A tyrosine on one helix of a Sphingobacteriaceae thioesterase sits at the heart of this binding site, flanked by strands and loops. The binder is a nanobody, numbered sequentially rather than by an antibody scheme. All structures here are computed, not measured, and every effect comes from comparing predicted interfaces.

Target sequence: MFTKPHEVHLRWSDLDPNFHLRHSSYYDLASQHRMDMLNSYGLTTTVMQEQYFAPVLLREECIFHREIRADDKIHIRLGLKEVINEGTRWTLVHQFTNFNNKRMAELTVDISWLNLKTRRLARPLPEIVKALYNSIMSEIG

Starting nanobody: EVQLVESGGGLVQAGESLRLSCAASGSVSKNAVMGWYRQPPGKQREGVAAIFGGSGTSYAESVKGRFAISKANAKNTVYLQMNSLRPEDTAVYYCKVNQGLRGYWGQGTQVTVSS

Predicted starting complex, target first:
Amino acid sequence: MFTKPHEVHLRWSDLDPNFHLRHSSYYDLASQHRMDMLNSYGLTTTVMQEQYFAPVLLREECIFHREIRADDKIHIRLGLKEVINEGTRWTLVHQFTNFNNKRMAELTVDISWLNLKTRRLARPLPEIVKALYNSIMSEIG
Amino acid sequence: EVQLVESGGGLVQAGESLRLSCAASGSVSKNAVMGWYRQPPGKQREGVAAIFGGSGTSYAESVKGRFAISKANAKNTVYLQMNSLRPEDTAVYYCKVNQGLRGYWGQGTQVTVSS
């Protein structure tokens, strides 16, 4: 189960010398997509600062199925694979596809919601993060 | 594979209570997120309550303090206790279980609250 597709715009600086998307650029594109998604639900960096919490990246992994070339038209979709530790740890999957829905890459991240004052897990989980979960799952499913 | 069966819907008067049940059959992970959604007449489906791996809960603002979600792990059953019902709570209520990248929906149960 994934979100509807969102078009990804490749920049010249995202490419390697062979005009393929540089493997490090997948992570940057995925990170930007996650931030855009949070912003669309009202969970901005301002709100995070005011409420003293943030998502912290614990692990990321990308599986590359096909090279993305400079001229390719690419979509990204977001899936929420797992939510554990009373909602404080999320596993998100980013699916990169072309116009024919061929899977180009799959990027998985593990994040935790941290309390910025204590630098420990955000317990209790902020209400806006709970609302975010409900909103994402209503759209995905 | 998970199948969900809701029960407990019906017609009640404003101020009364109902308890919805959702029995999940099949292999349900203890890390599954289970929840309730509703679709009011003429509106889009909206989240009502969810229970996260173990004991974390979330509620829509409109139902906080009136509704309570709970789970009986031994029976793979999630409940929604709905107190102080209002006409605006009238909707088809759906149970959902999320595990992995899969979501499972029940068929829905009608709740109608008359004034």

That tyrosine, the target's Tyr133, initially meets all three binding loops of the nanobody: Val33 in CDR1, Phe52 in CDR2 and Asn98 in CDR3. Each design mutates the template, meaning the best nanobody so far, and is compared with it.

## Design 1: G56S + L101F

Gly56 in CDR2 grazes the target's Glu86. Leu101 in CDR3 packs against the target's Phe2, Gly79, Lys81 and Val93, and shares a backbone hydrogen bond with Met1. Predicted affinity falls, and no reliable pose emerges. Phenylalanine may be too bulky for the leucine's niche, but the two mutations cannot be separated.

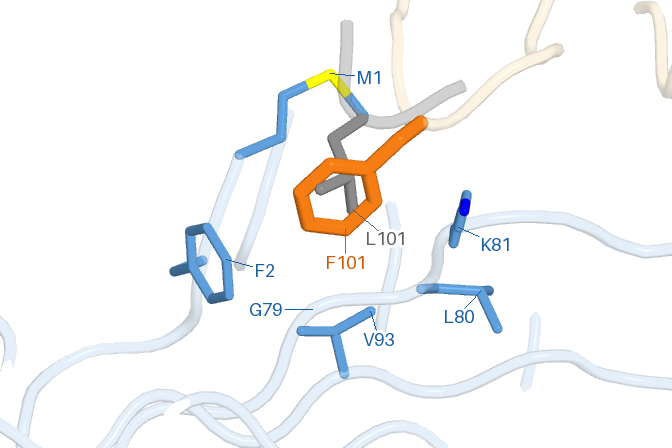
L101F near target Phe2, Gly79, Lys81 and Val93, with the old side chain gray, the new one orange and target residues blue. Here and below, any dashes link polar atoms that lie close in one sampled model; only those that persist from model to model count as bonds in the text.

## Design 2: R102L + G103K

In CDR3, Arg102 has no lasting contact and Gly103 only brushes the target's Met1. The pair is predicted to be harmful, leaving the nanobody's placement uncertain. Such sparse contacts explain little, though either residue could help shape the loop.

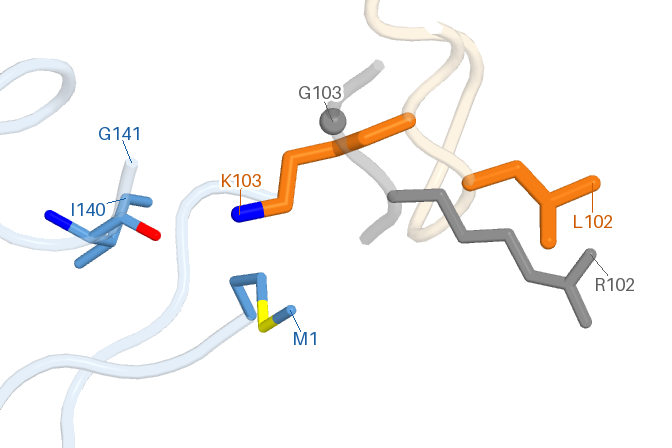
R102L + G103K with target Met1, Ile140 and Gly141.

## Design 3: L101R

Arginine replaces the leucine lying against the target's Phe2, Gly79, Lys81 and Val93. The modelled interface deteriorates and cannot be placed with confidence. A long, positive side chain probably suits neither the nonpolar patch nor the neighbouring lysine.

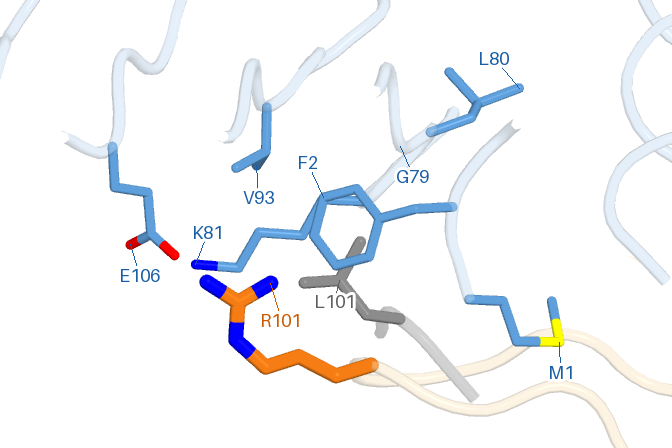
L101R, laid onto the template's pose, among target Phe2, Lys81, Val93 and Glu106.

## Design 4: N98H

Asn98 in CDR3 hydrogen-bonds to the target's Tyr133 and rests on Met137. With histidine here, predicted affinity rises. His98 hydrogen-bonds to the backbone of the target's Leu80 and packs against both Leu80 and Met137. Its ring likely offers more packing surface than an amide while remaining able to hydrogen-bond, bridging strand and helix. This becomes the template.

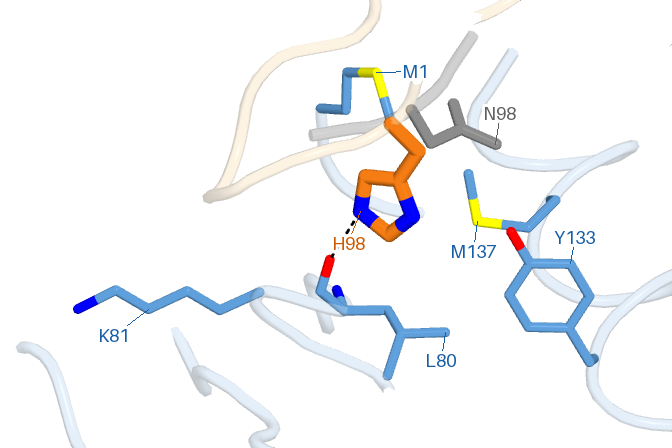
N98H with target Leu80, Tyr133 and Met137.

## Design 5: N31Y

Asn31 in CDR1 leans on the target's Ile84. Tyrosine is predicted to weaken binding greatly, and no trustworthy pose remains. A ring beside isoleucine sounds attractive, but there may be too little room for one.

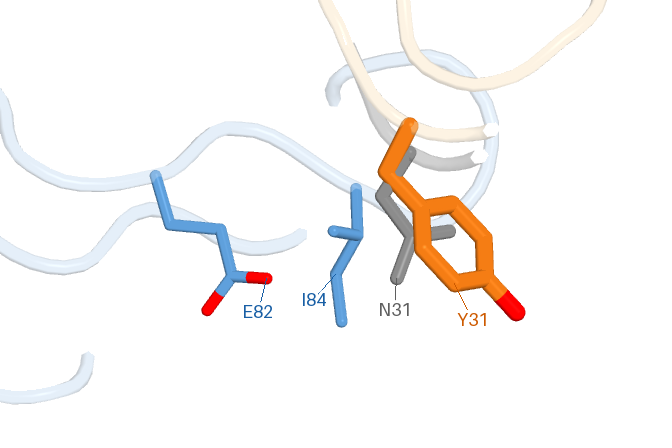
N31Y beside target Glu82 and Ile84.

## Design 6: Q99A

Gln99 in CDR3 only skims the target's Lys81. Trimming it is predicted to be helpful. Ala99 lightly touches Lys81 and Glu82, and the nanobody's Gly100 gains a backbone hydrogen bond to Glu82. Three contacts disappear: the nanobody's Asn31 with Ile84, Ser58 with Asn134, and the Lys64 salt bridge with Glu127. A smaller side chain may let CDR3 settle against the strand, outweighing those losses. The template now carries N98H + Q99A.

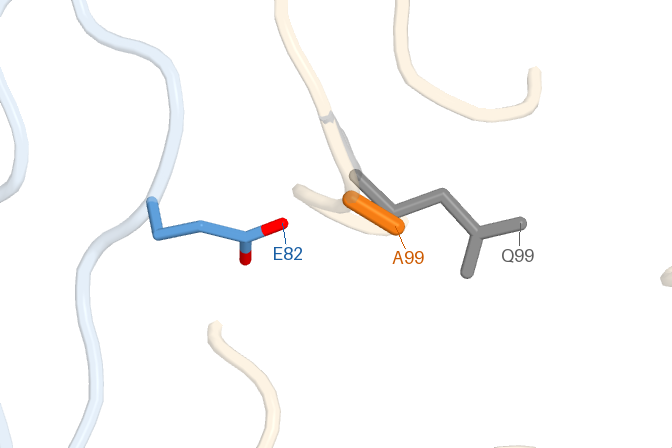
Q99A next to target Glu82.

## Design 7: H98N

This restores asparagine where the template's histidine packs against the target's Leu80, Tyr133 and Met137, hydrogen-bonding to Tyr133 and the Leu80 backbone. Predicted affinity falls steeply, with no dependable pose. The ring appears to be an anchor, and Ala99 may be useful only in its company.

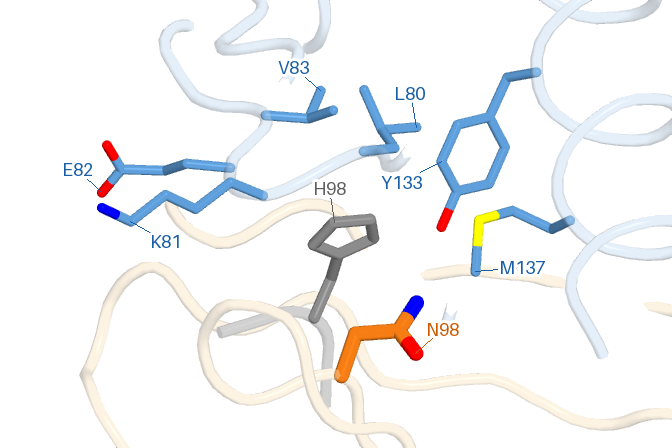
H98N with target Leu80, Val83, Tyr133 and Met137.

## Design 8: F52Y

Phe52 in CDR2 sits against the target's Val83, Glu86, Lys130 and Tyr133. Adding a hydroxyl is predicted to weaken binding. Tyr52 trades Lys130 for Gly87 and Leu125, and the nanobody's Asn31 and Gly53 gain contacts along the strand. However, its Val33 leaves Val83, Ala50 leaves Tyr133, and Gly47 loses a hydrogen bond to Ser138. The hydroxyl finds no evident partner and may nudge the nanobody out of its fit.

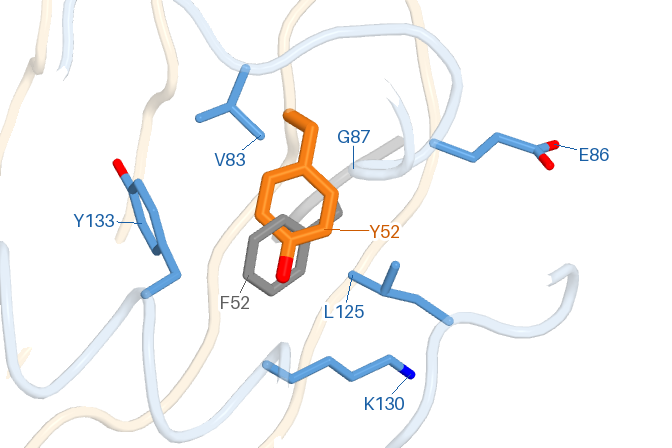
F52Y among target Val83, Glu86, Leu125, Lys130 and Tyr133.

## Design 9: G54E

Gly54 in CDR2 makes glancing contact with the target's Glu86. The modelled interface deteriorates sharply. Glu54 still hardly touches Glu86, while the nanobody's Asn31 gains backbone hydrogen bonds with Asn85 and Glu86, and its Leu101 slips off Gly79. The contacts do not account for so large a drop.

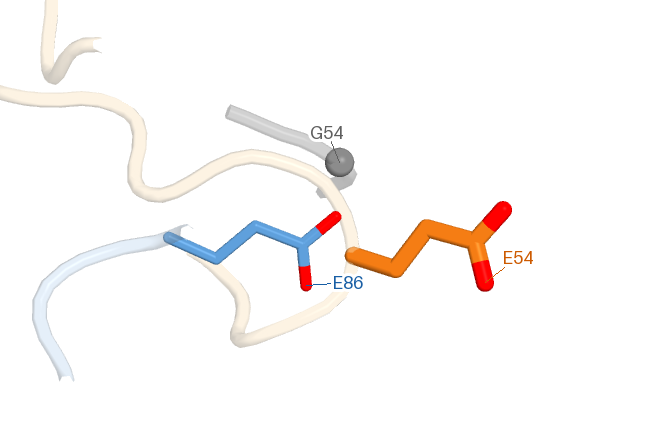
G54E beside target Glu86.

## Design 10: F52Y + L101E

Both nonpolar anchors change: Phe52, over the target's Val83 and Tyr133, and Leu101, against Phe2 and Val93. The combination is predicted to be very harmful, and the pose becomes unreliable. F52Y alone costs less, so glutamate probably adds to the damage by putting a charge on a greasy patch.

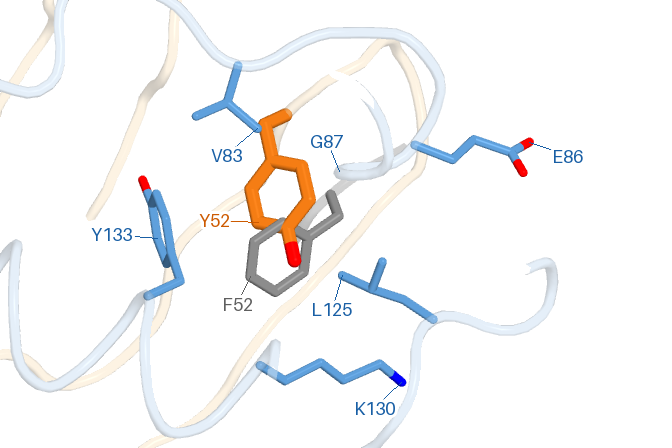
F52Y, one of the two mutations, with target Val83, Glu86 and Tyr133.

## Design 11: Y59I

Tyr59, at the end of CDR2, has only a faint contact with the target's Asn134. Isoleucine brings a large fall in predicted affinity. Ile59 holds no steady contact, and the nanobody's Leu101 loses its backbone bond with Met1, although its Phe52, Ser58 and His98 gain contacts. These shifts give no clear explanation; the tyrosine may support the nanobody's own structure.

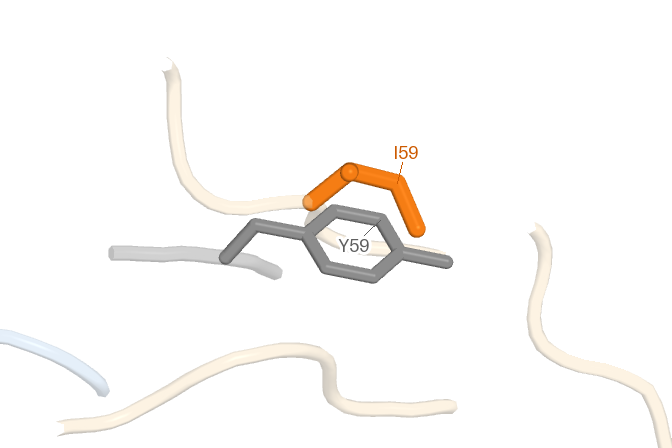
Y59I, with no target residue close enough to draw.

## Design 12: V33L + F52K

Val33 in CDR1 and Phe52 both press on the target's Val83 and Tyr133. Replacing them is predicted to weaken binding severely, and no convincing pose is found. Lysine removes a ring and introduces a charge, while leucine may crowd the cluster. Either could be responsible.

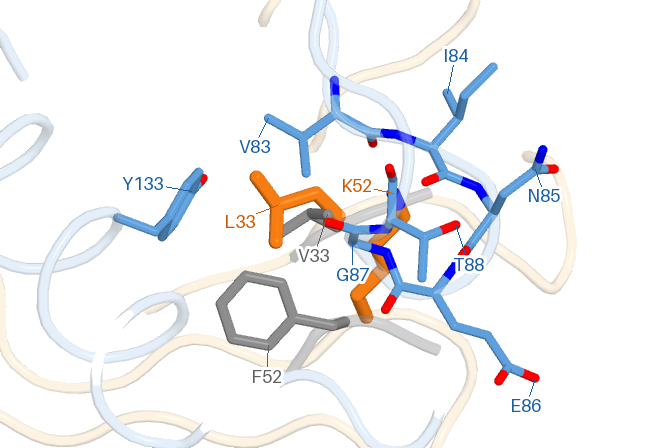
V33L + F52K, laid onto the template's pose, near target Val83, Glu86 and Tyr133.

## Design 13: G53S + L101V

Gly53 in CDR2 just reaches the target's Glu86, and Leu101 covers the patch around Phe2 and Val93. Predicted affinity falls a long way, with no settled pose. Valine may be too short for the patch, or serine may disturb CDR2; the pair cannot tell us which.

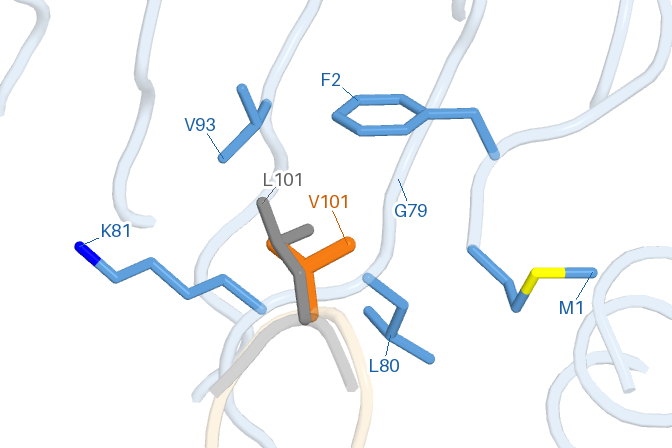
L101V, one of the two mutations, with target Phe2, Gly79, Lys81 and Val93.

## Design 14: G54E + G56T

In the template's CDR2, Gly54 grazes the target's Glu86 and Gly56 has no persistent contact. Together, the mutations are predicted to strengthen binding. Thr56 packs against Glu86 and Leu125, and Glu86 now receives hydrogen bonds from the backbones of Glu54, Ser55 and Thr56 and from both hydroxyls. The nanobody's Phe52 releases Lys130, and its Gly100 loses the bond to Glu82.

Since G54E alone is predicted to be very harmful, adding Thr56 makes the difference, although it is never tried by itself. It probably organizes the loop into a cradle for the target's carboxylate. Both mutations join the template.

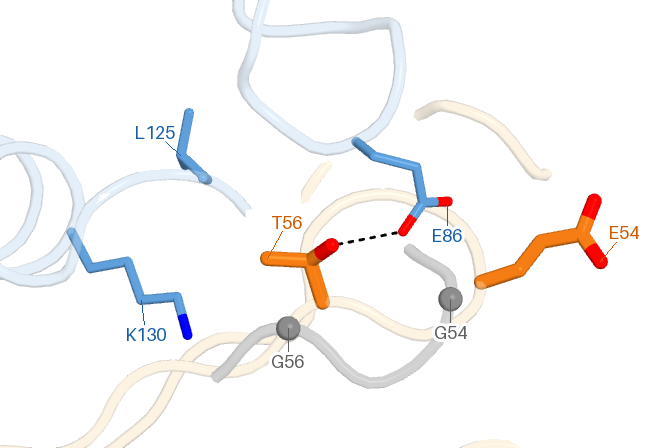
G54E + G56T with target Glu86, Leu125 and Lys130.

## Design 15: G53D

Gly53 lies within that same loop, in slight contact with the target's Glu86. With aspartate, the modelled interface deteriorates greatly. The nanobody adopts a different pose, in which Asp53 brushes the target's Arg119. The original arrangement may lack room for a side chain here, particularly an acidic one near Glu86.

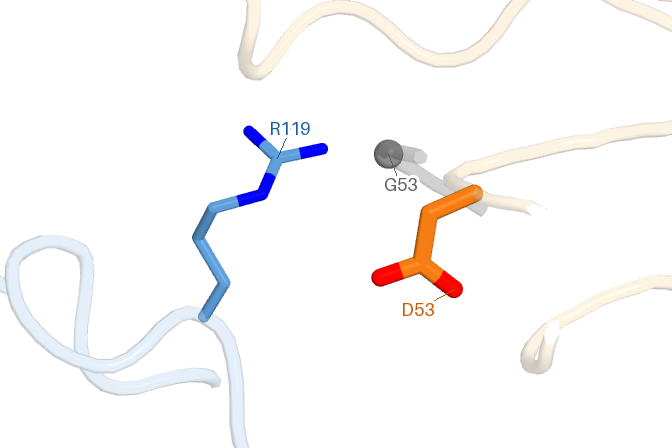
G53D near target Arg119, with the template laid onto the new pose.

## Design 16: E54L

Glu54 binds the target's Glu86 through its backbone. Leucine is predicted to be harmless, with affinity about unchanged. Leu54 keeps the same hydrogen bond, suggesting that side-chain identity matters little here once Thr56 is present. The template keeps Glu54.

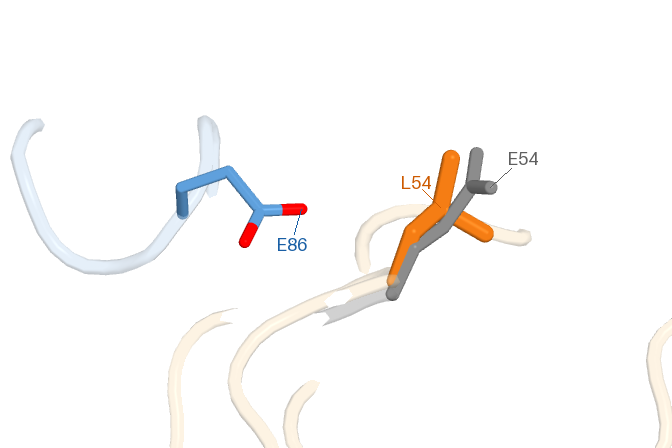
E54L beside target Glu86.

## What this target wants

The best nanobody is design 14, carrying G54E + G56T + N98H + Q99A. Its modelled interface is confident and greatly improved over the start.

Final nanobody: EVQLVESGGGLVQAGESLRLSCAASGSVSKNAVMGWYRQPPGKQREGVAAIFGESTTSYAESVKGRFAISKANAKNTVYLQMNSLRPEDTAVYYCKVHAGLRGYWGQGTQVTVSS

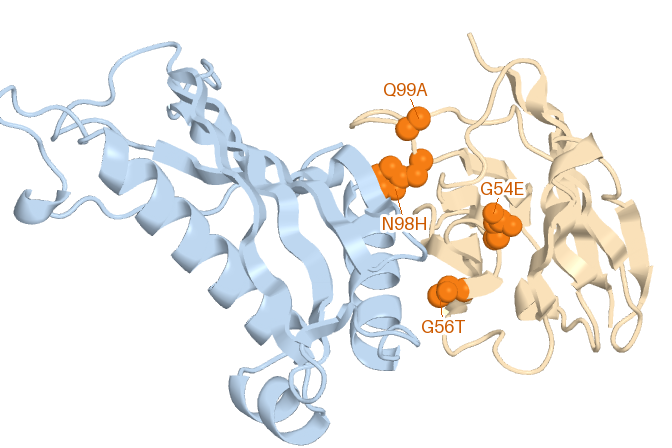
The final complex, with the target pale blue, the nanobody pale orange and the mutated side chains as orange spheres.

The predictions favor a nonpolar center, with the nanobody's Val33 and Phe52 against the target's Val83 and Tyr133. In CDR3, they favor histidine at 98 to pack and hydrogen-bond between the target's Leu80, Tyr133 and Met137, a small residue at 99, and leucine at 101 against Phe2 and Val93. In CDR2, they favor backbone and hydroxyl donors around the target's Glu86, especially Ser55 and Thr56. With that threonine present, position 54 accepts glutamate or leucine.

They disfavor added polarity at 52, charge at 101, a bulky ring at 31, and G54E without Thr56. Gly53 and Tyr59 look best left alone: a residue that hardly touches the target can still matter greatly to the predicted interface.